Client: What is the target, and where does the binder sit?

Consultant: It is a HEAT repeat domain-containing protein from Actinomycetes, possibly just one domain of it. The site spans several helices and their loops, mixing charged, polar and hydrophobic side chains.

Client: I have a 92-residue minibinder.

Target: MNNVARILIDSVYWASLRSDSGSAVGVPQALWDLFSASSEDAAEAAYWRIDNEVIVQGQLHEAAVPTLEILLCMAVSVPSGAVRRTVAELIQQMVFGQPHPSEMALGNSDIASECQRLARGAIWVFYDWLSDGDSDVRQLAILILRKVEPDARRWALVMGVRREVDKAEGVQRIFSEIDRGLY

Starting binder: MSRRRYRISRRAKRIFNAAANKAFERLEELAEEGEDPDEILEDAMETFAEYLEEFFANLDEEELEAIIDELGENYEDDLEELVEFLKERLRR

Predicted complex (target, then binder):
């Protein structure tokens, strides 16, 4: 498992990618630390090291795309707990993100749609996450699917059932927020 | 950090960013219509505030207090950054 993460991370020439600090050279170590995290504190620290480089305040940099691709590839194997929650949060942020103004100035207006396209390719992972024991993961899965599920009939069918069966307060609040047009 | 603090921190960030996204959508709509740039920025920030209030209305009192406290630590810096992002988007 760790070999796959290392292979994926090493396949990217991070030094050539734009990020908030100017170069994405710090992202590979942060990704490794995330996938290797054994505590909530370690996962949280890795979260911010990634977020602050590639999706600052919801604004996507060039390096976000390969970062998201690696997160999606690893999403199938990360166990429930702090690491999965953190991976889910990063994916949700990137799927809802907008291109950073510096990327727009370079003509890179497609970053957001590319992130959504990548996440759509992993859509069945998010459907699986709807039954995760962690209600935060379930909430994030609903939000990701809200953004990337192209089939309105499948969305309505599955979420119709999830609304009725998932009694977690946070999940019901997400549905309320969606119904009010906030997402 | 504790699971409760983790949840509050993440929810506060998600709420801020969701309201900010509505502001960007509003800004792009008005820019397409050729509105005055200063009025566009003001309207976008008003939209941000309205959506933030809508999110807050959907929280119970205890959770709202925690979310506001979490936002408050960095709120002014985050708000200034949002204003700068909106201004840069208006440039082209």

Consultant: All structures here, and all verdicts on whether binding rises, falls or holds, are computed rather than measured. Each design is compared with the working design, the best so far.

Client: What is the expected outcome of changing the binder's methionine 1 to leucine and glutamate 88 to asparagine?

Consultant: Probably much diminished binding, so we keep the starting binder. Met1, at the chain's tip, packs against target Glu44 and hydrogen-bonds through its backbone to Asp41; leucine makes no lasting contact. In helix 3, Asn88 only grazes target Pro101, where glutamate packs. Either loss could matter.

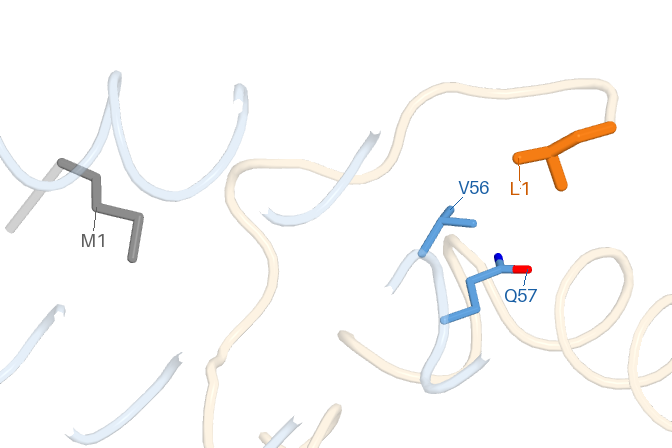
Methionine 1 to leucine, old binder overlaid on the new pose, with the old side chain gray, the new orange, and target Val56 and Gln57 blue. Dashes in these pictures mark polar contacts in a single prediction; the text follows the consensus of the predictions, so the two can differ.

Client: Do alanine 57 to lysine and asparagine 58 to leucine weaken the interaction?

Consultant: Yes, the predicted interaction is far weaker, and the binder shifts. In helix 2, Asn58 hydrogen-bonds to target Arg173, Ser176 and Arg180, while leucine merely packs against Glu177 and Arg180. Lys57 finds no partner. This charged patch may prefer a polar side chain.

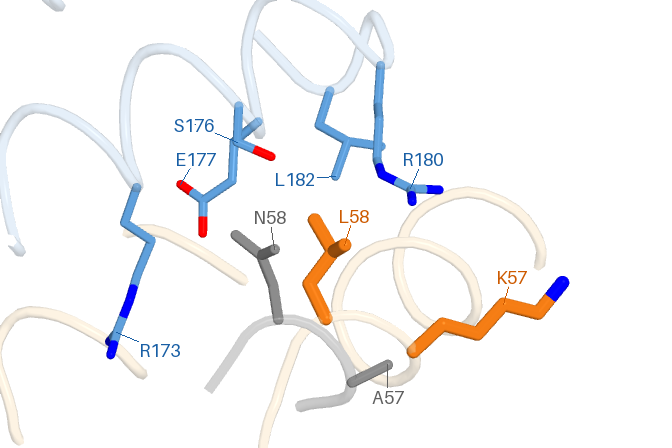
Asparagine 58 to leucine and alanine 57 to lysine, near target Arg173, Ser176, Glu177 and Arg180.

Client: After tyrosine 6 to glycine, phenylalanine 16 to tryptophan, asparagine 58 to threonine and phenylalanine 85 to asparagine, does binding go down?

Consultant: No, it is predicted to go up, making this the working design. Thr58 keeps the backbone hydrogen bond to target Arg173 and adds one to Glu177, consistent with a polar preference. Gly6 gives up packing on target Arg85, Asn85 retains only target Pro101, and Trp16 has no stable contact. No single edit can take the credit.

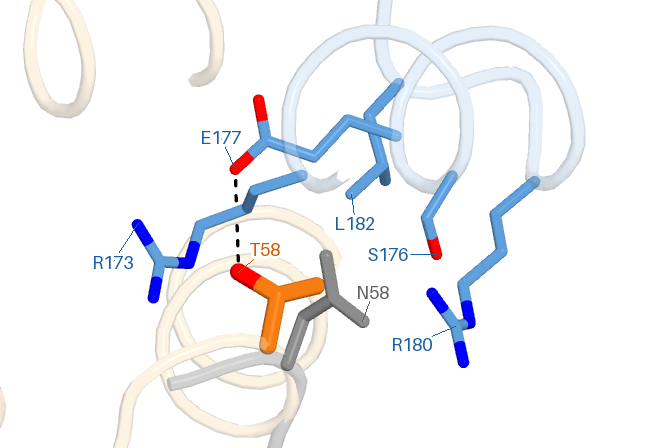
Asparagine 58 to threonine, near target Arg173, Glu177 and Arg180.

Client: Do arginine 11 to tyrosine and leucine 82 to alanine make a stronger binder?

Consultant: No, a weaker one in the predictions, so we drop both. In helix 1, Tyr11 replaces a like-charge approach to target Arg173 with a hydrogen bond to Glu177, which looks helpful. But Ala82 loses a slight touch on target Gln57, and binder Arg10 loses target Thr86. The cause is unclear.

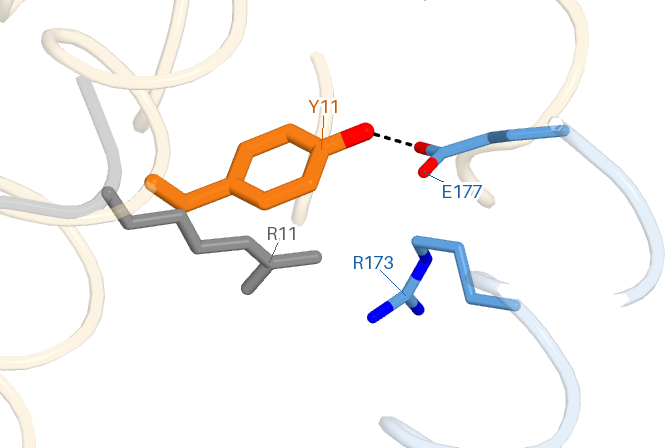
Arginine 11 to tyrosine, beside target Arg173 and Glu177.

Client: Do arginine 4 to leucine and asparagine 17 to serine improve binding?

Consultant: Yes, as modelled, and this becomes the working design. Both sit in helix 1. Leu4 packs on target Gln57, where arginine only brushes Trp48. Ser17 trades a hydrogen bond to target Gln93 for one to the Gly58 backbone, and binder Lys13 gains one to the target's Ile55 backbone. The smaller serine may let the helix settle against that loop.

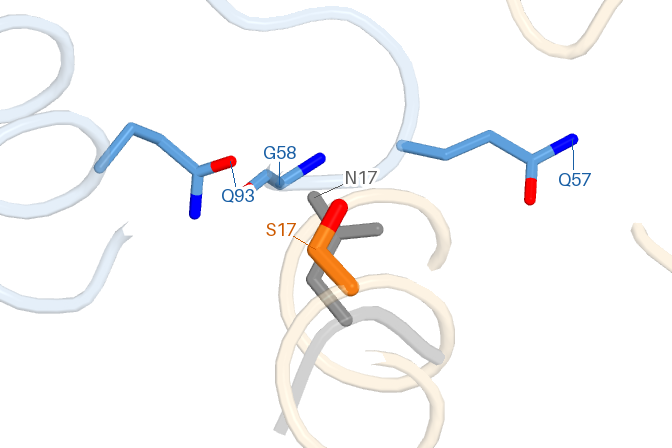
Asparagine 17 to serine, with target Gln57, Gly58 and Gln93.

Client: Assess whether isoleucine 8 to valine and glutamate 28 to lysine damage binding.

Consultant: They do; predicted binding suffers, and neither stays. These helix 1 positions only skim target Trp48 and Met104, respectively, and the replacements lose even that. Binder Arg3 and Arg5 also lose salt bridges to target Asp20, so the effect may be indirect.

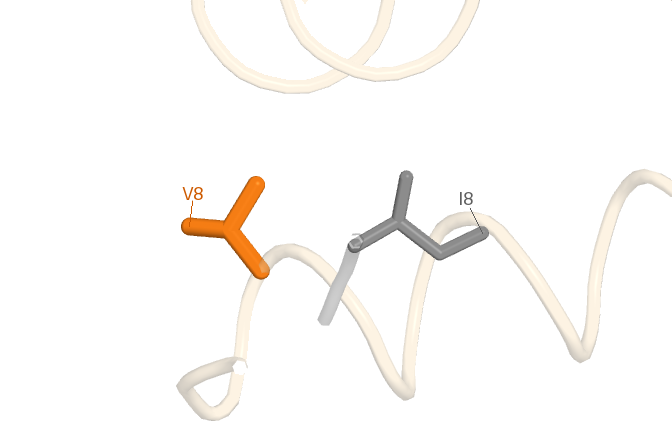
Isoleucine 8 to valine, old binder overlaid on the new pose, with no target residue close enough to draw.

Client: What should I expect from phenylalanine 55 to tyrosine and glutamate 81 to methionine?

Consultant: Probably diminished binding, so the working design stands. Phe55, in helix 2, rests on target Glu177, Leu182 and Tyr183. Tyrosine gains a hydrogen bond to the Leu182 backbone but loses Glu177. Met81 removes a like-charge approach to target Asp20 and packs on Gln57. Those apparent gains leave the decline poorly explained.

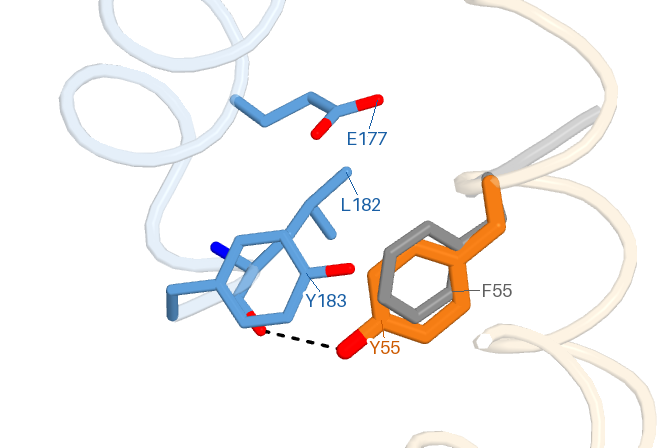
Phenylalanine 55 to tyrosine, with target Glu177, Leu182 and Tyr183.

Client: Do lysine 13 to isoleucine and leucine 59 to phenylalanine loosen the interaction?

Consultant: Yes, greatly in the predictions, and both are discarded. Lys13 forms a salt bridge with target Asp51 and hydrogen bonds to Gln93 and the Ile55 backbone. Isoleucine, shorter and uncharged, keeps only the packing on Trp48. Loop position 59 hardly reaches target Arg173 either way, so losing the lysine is the likelier cause.

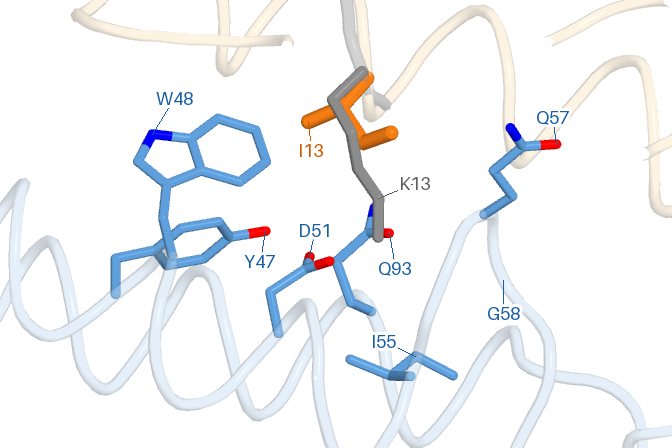
Lysine 13 to isoleucine, among target Trp48, Asp51, Ile55 and Gln93.

Client: With tryptophan 16 to asparagine and tyrosine 51 to methionine, does binding fall?

Consultant: Yes, it is predicted to fall sharply, so we keep neither. In the working design, Trp16 now packs on and hydrogen-bonds to target Gln57; asparagine does neither. Met51 still meets target Leu182, as tyrosine does. The binder shifts, perhaps because these large rings help seat it.

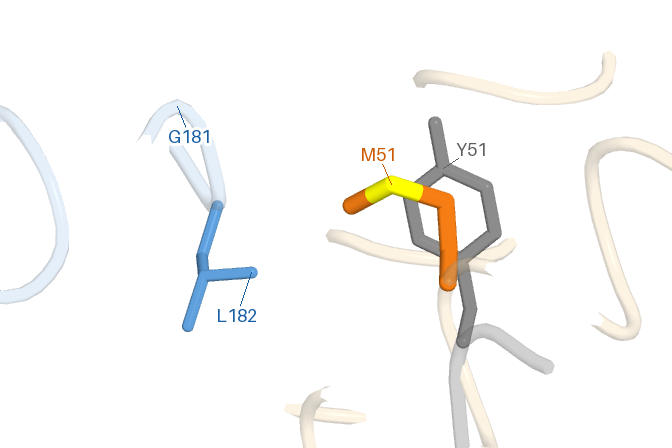
Tyrosine 51 to methionine, beside target Gly181 and Leu182.

Client: Is the design with arginine 14 to tryptophan and tryptophan 16 to leucine stronger?

Consultant: No, it is expected to be much weaker and is set aside. Trp14 reaches target Gln139, Leu140, Leu143 and Ile174 but gives up arginine's salt bridge to Glu89 and packing on Gln92 and Tyr183. Leu16 loses target Gln57. The new hydrophobic packing apparently cannot cover these losses.

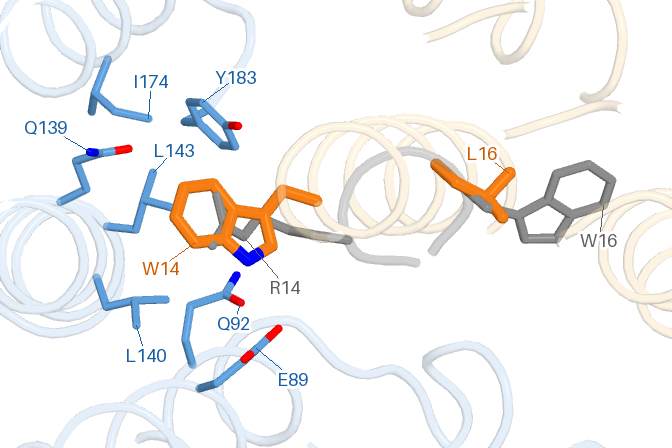
Arginine 14 to tryptophan and tryptophan 16 to leucine, with target Glu89, Gln92, Leu140, Leu143 and Tyr183.

Client: Do lysine 22 to methionine and arginine 92 to lysine help binding?

Consultant: No, they make modelled binding much worse, so neither carries forward. Terminal Arg92 hydrogen-bonds to the target's Met104 backbone and packs on Met104 and Ala105; lysine only packs on Met104. Met22 loses a faint contact with target Gly181 and Leu182, and binder Trp16 and Ser17 lose their hydrogen bonds to the target's loop. Keeping the charge at position 92 does not preserve its contacts.

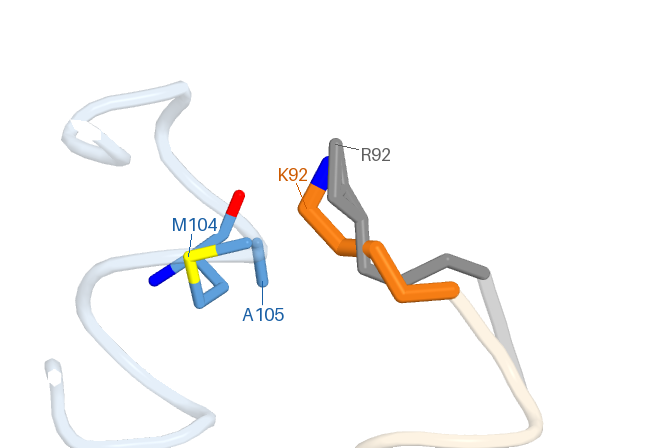
Arginine 92 to lysine, beside target Met104 and Ala105.

Client: Assess whether leucine 4 to phenylalanine and phenylalanine 24 to methionine harm binding.

Consultant: They don't; predicted binding is about level, and the working design stays. Phe4 adds target Trp48 to the packing on Gln57. At the other end of helix 1, Met24 gives up the ring's packing on target Gln59 and Pro101. The edits may offset each other, or both may matter little.

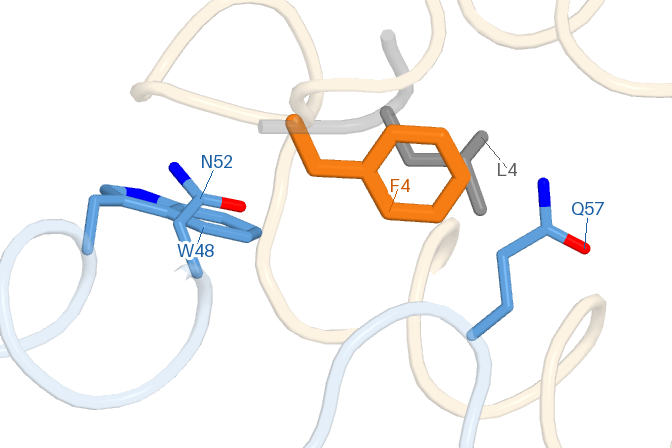
Leucine 4 to phenylalanine, with target Trp48, Asn52 and Gln57.

Client: What is the likely outcome of phenylalanine 55 to glutamate and glutamate 81 to threonine?

Consultant: Probably much diminished binding, so both are dropped. Glu55 puts a negative charge beside target Glu177 and loses the packing on Tyr183, plausibly a double penalty. Thr81 scarcely reaches target Gln57. Both designs that replace Phe55 also replace Glu81, so their effects remain entangled.

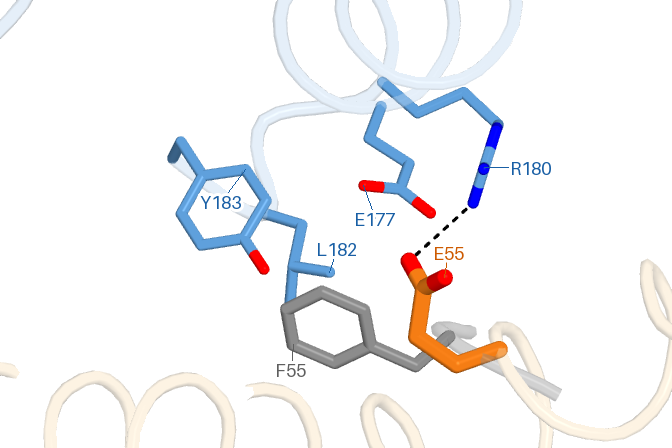
Phenylalanine 55 to glutamate, near target Glu177, Leu182 and Tyr183.

Client: Do arginine 3 to lysine and arginine 92 to glutamine weaken the interaction?

Consultant: No, it is predicted to tighten, and this becomes the working design. Gln92 hydrogen-bonds to the target's Pro101 backbone in place of Met104 and still packs on Ala105. Given the lysine result, reaching the backbone may matter more here than charge. Binder Lys3 and Arg5 make no salt bridges to target Asp20, so those seem dispensable.

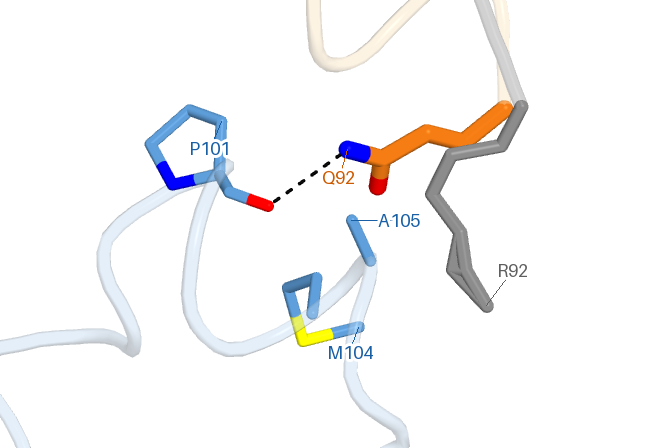
Arginine 92 to glutamine, with target Pro101, Met104 and Ala105.

Client: After tyrosine 51 to phenylalanine and glutamate 63 to asparagine, does binding decline?

Consultant: Yes, computed binding goes down, and we keep neither. Phe51 still packs on target Leu182. In helix 3, Asn63 escapes a like-charge approach to target Glu169 but forfeits the salt bridge to Arg173, perhaps the larger effect. Binder Phe55 also loses target Tyr183.

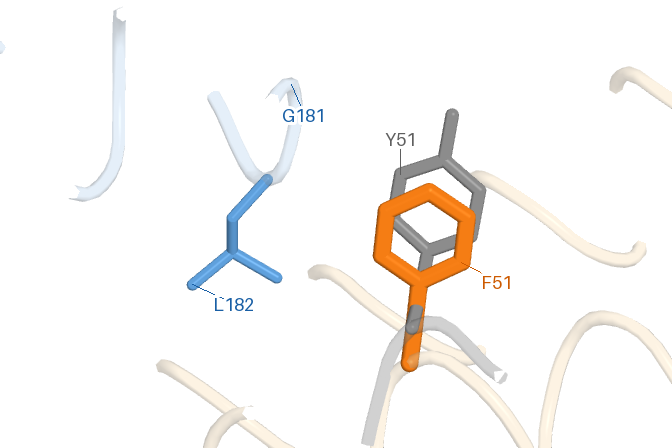
Tyrosine 51 to phenylalanine, beside target Gly181 and Leu182.

Client: Do arginine 7 to glutamine and phenylalanine 24 to serine give a stronger binder?

Consultant: No, it is expected to bind about as well, leaving the working design unchanged. Gln7 swaps a salt bridge to target Asp136 for a hydrogen bond and removes a like-charge approach to Arg85, possibly an even trade. Ser24 loses target Gln59 and Pro101, again suggesting that the ring is optional.

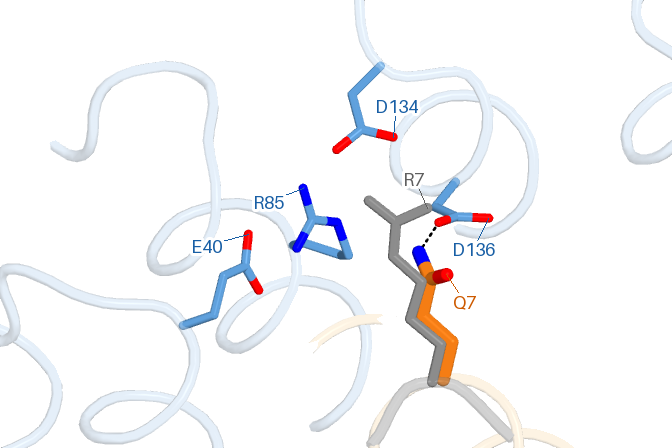
Arginine 7 to glutamine, with target Arg85, Asp134 and Asp136.

Client: Which design comes out best?

Consultant: The one that adds lysine 3 and glutamine 92 to Leu4, Gly6, Trp16, Ser17, Thr58 and Asn85. It is predicted to bind far better than the start, with a confidently modelled interface.

Final binder: MSKLRGRISRRAKRIWSAAANKAFERLEELAEEGEDPDEILEDAMETFAEYLEEFFATLDEEELEAIIDELGENYEDDLEELVENLKERLRQ

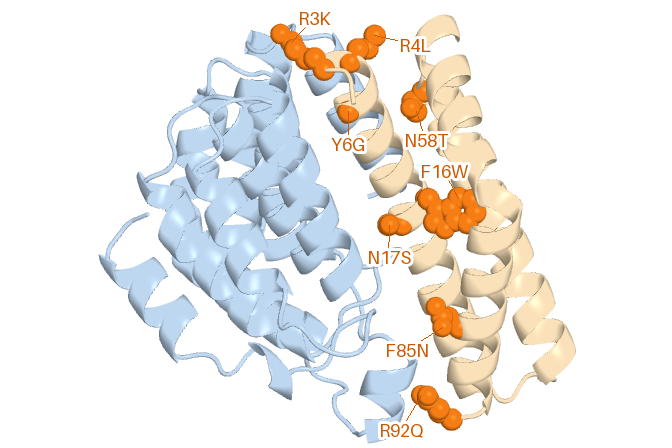
The final complex, target pale blue and binder pale orange, with side chains that differ from the start as orange spheres.

Client: So what does this target want?

Consultant: The edits come in groups, so each position's role is an inference. On binder helix 1, the predictions favor positive side chains facing target acids: Lys13 at Asp51, Arg14 at Glu89 and the untested Arg10 at Glu44. They favor a large Trp16 and small polar Ser17 against the target's Gln57 and Gly58.

Further along the binder, they favor aromatic Tyr51 and Phe55 on target Leu182, polar Thr58 and acidic Glu63 near target Arg173, and Gln92 reaching the target's Pro101 backbone. Binder positions 4, 7 and 24 look more forgiving.

They disfavor hydrophobic replacements at binder positions 13, 14 and 58, a smaller residue at 16, and an acid at 55 beside target Glu177.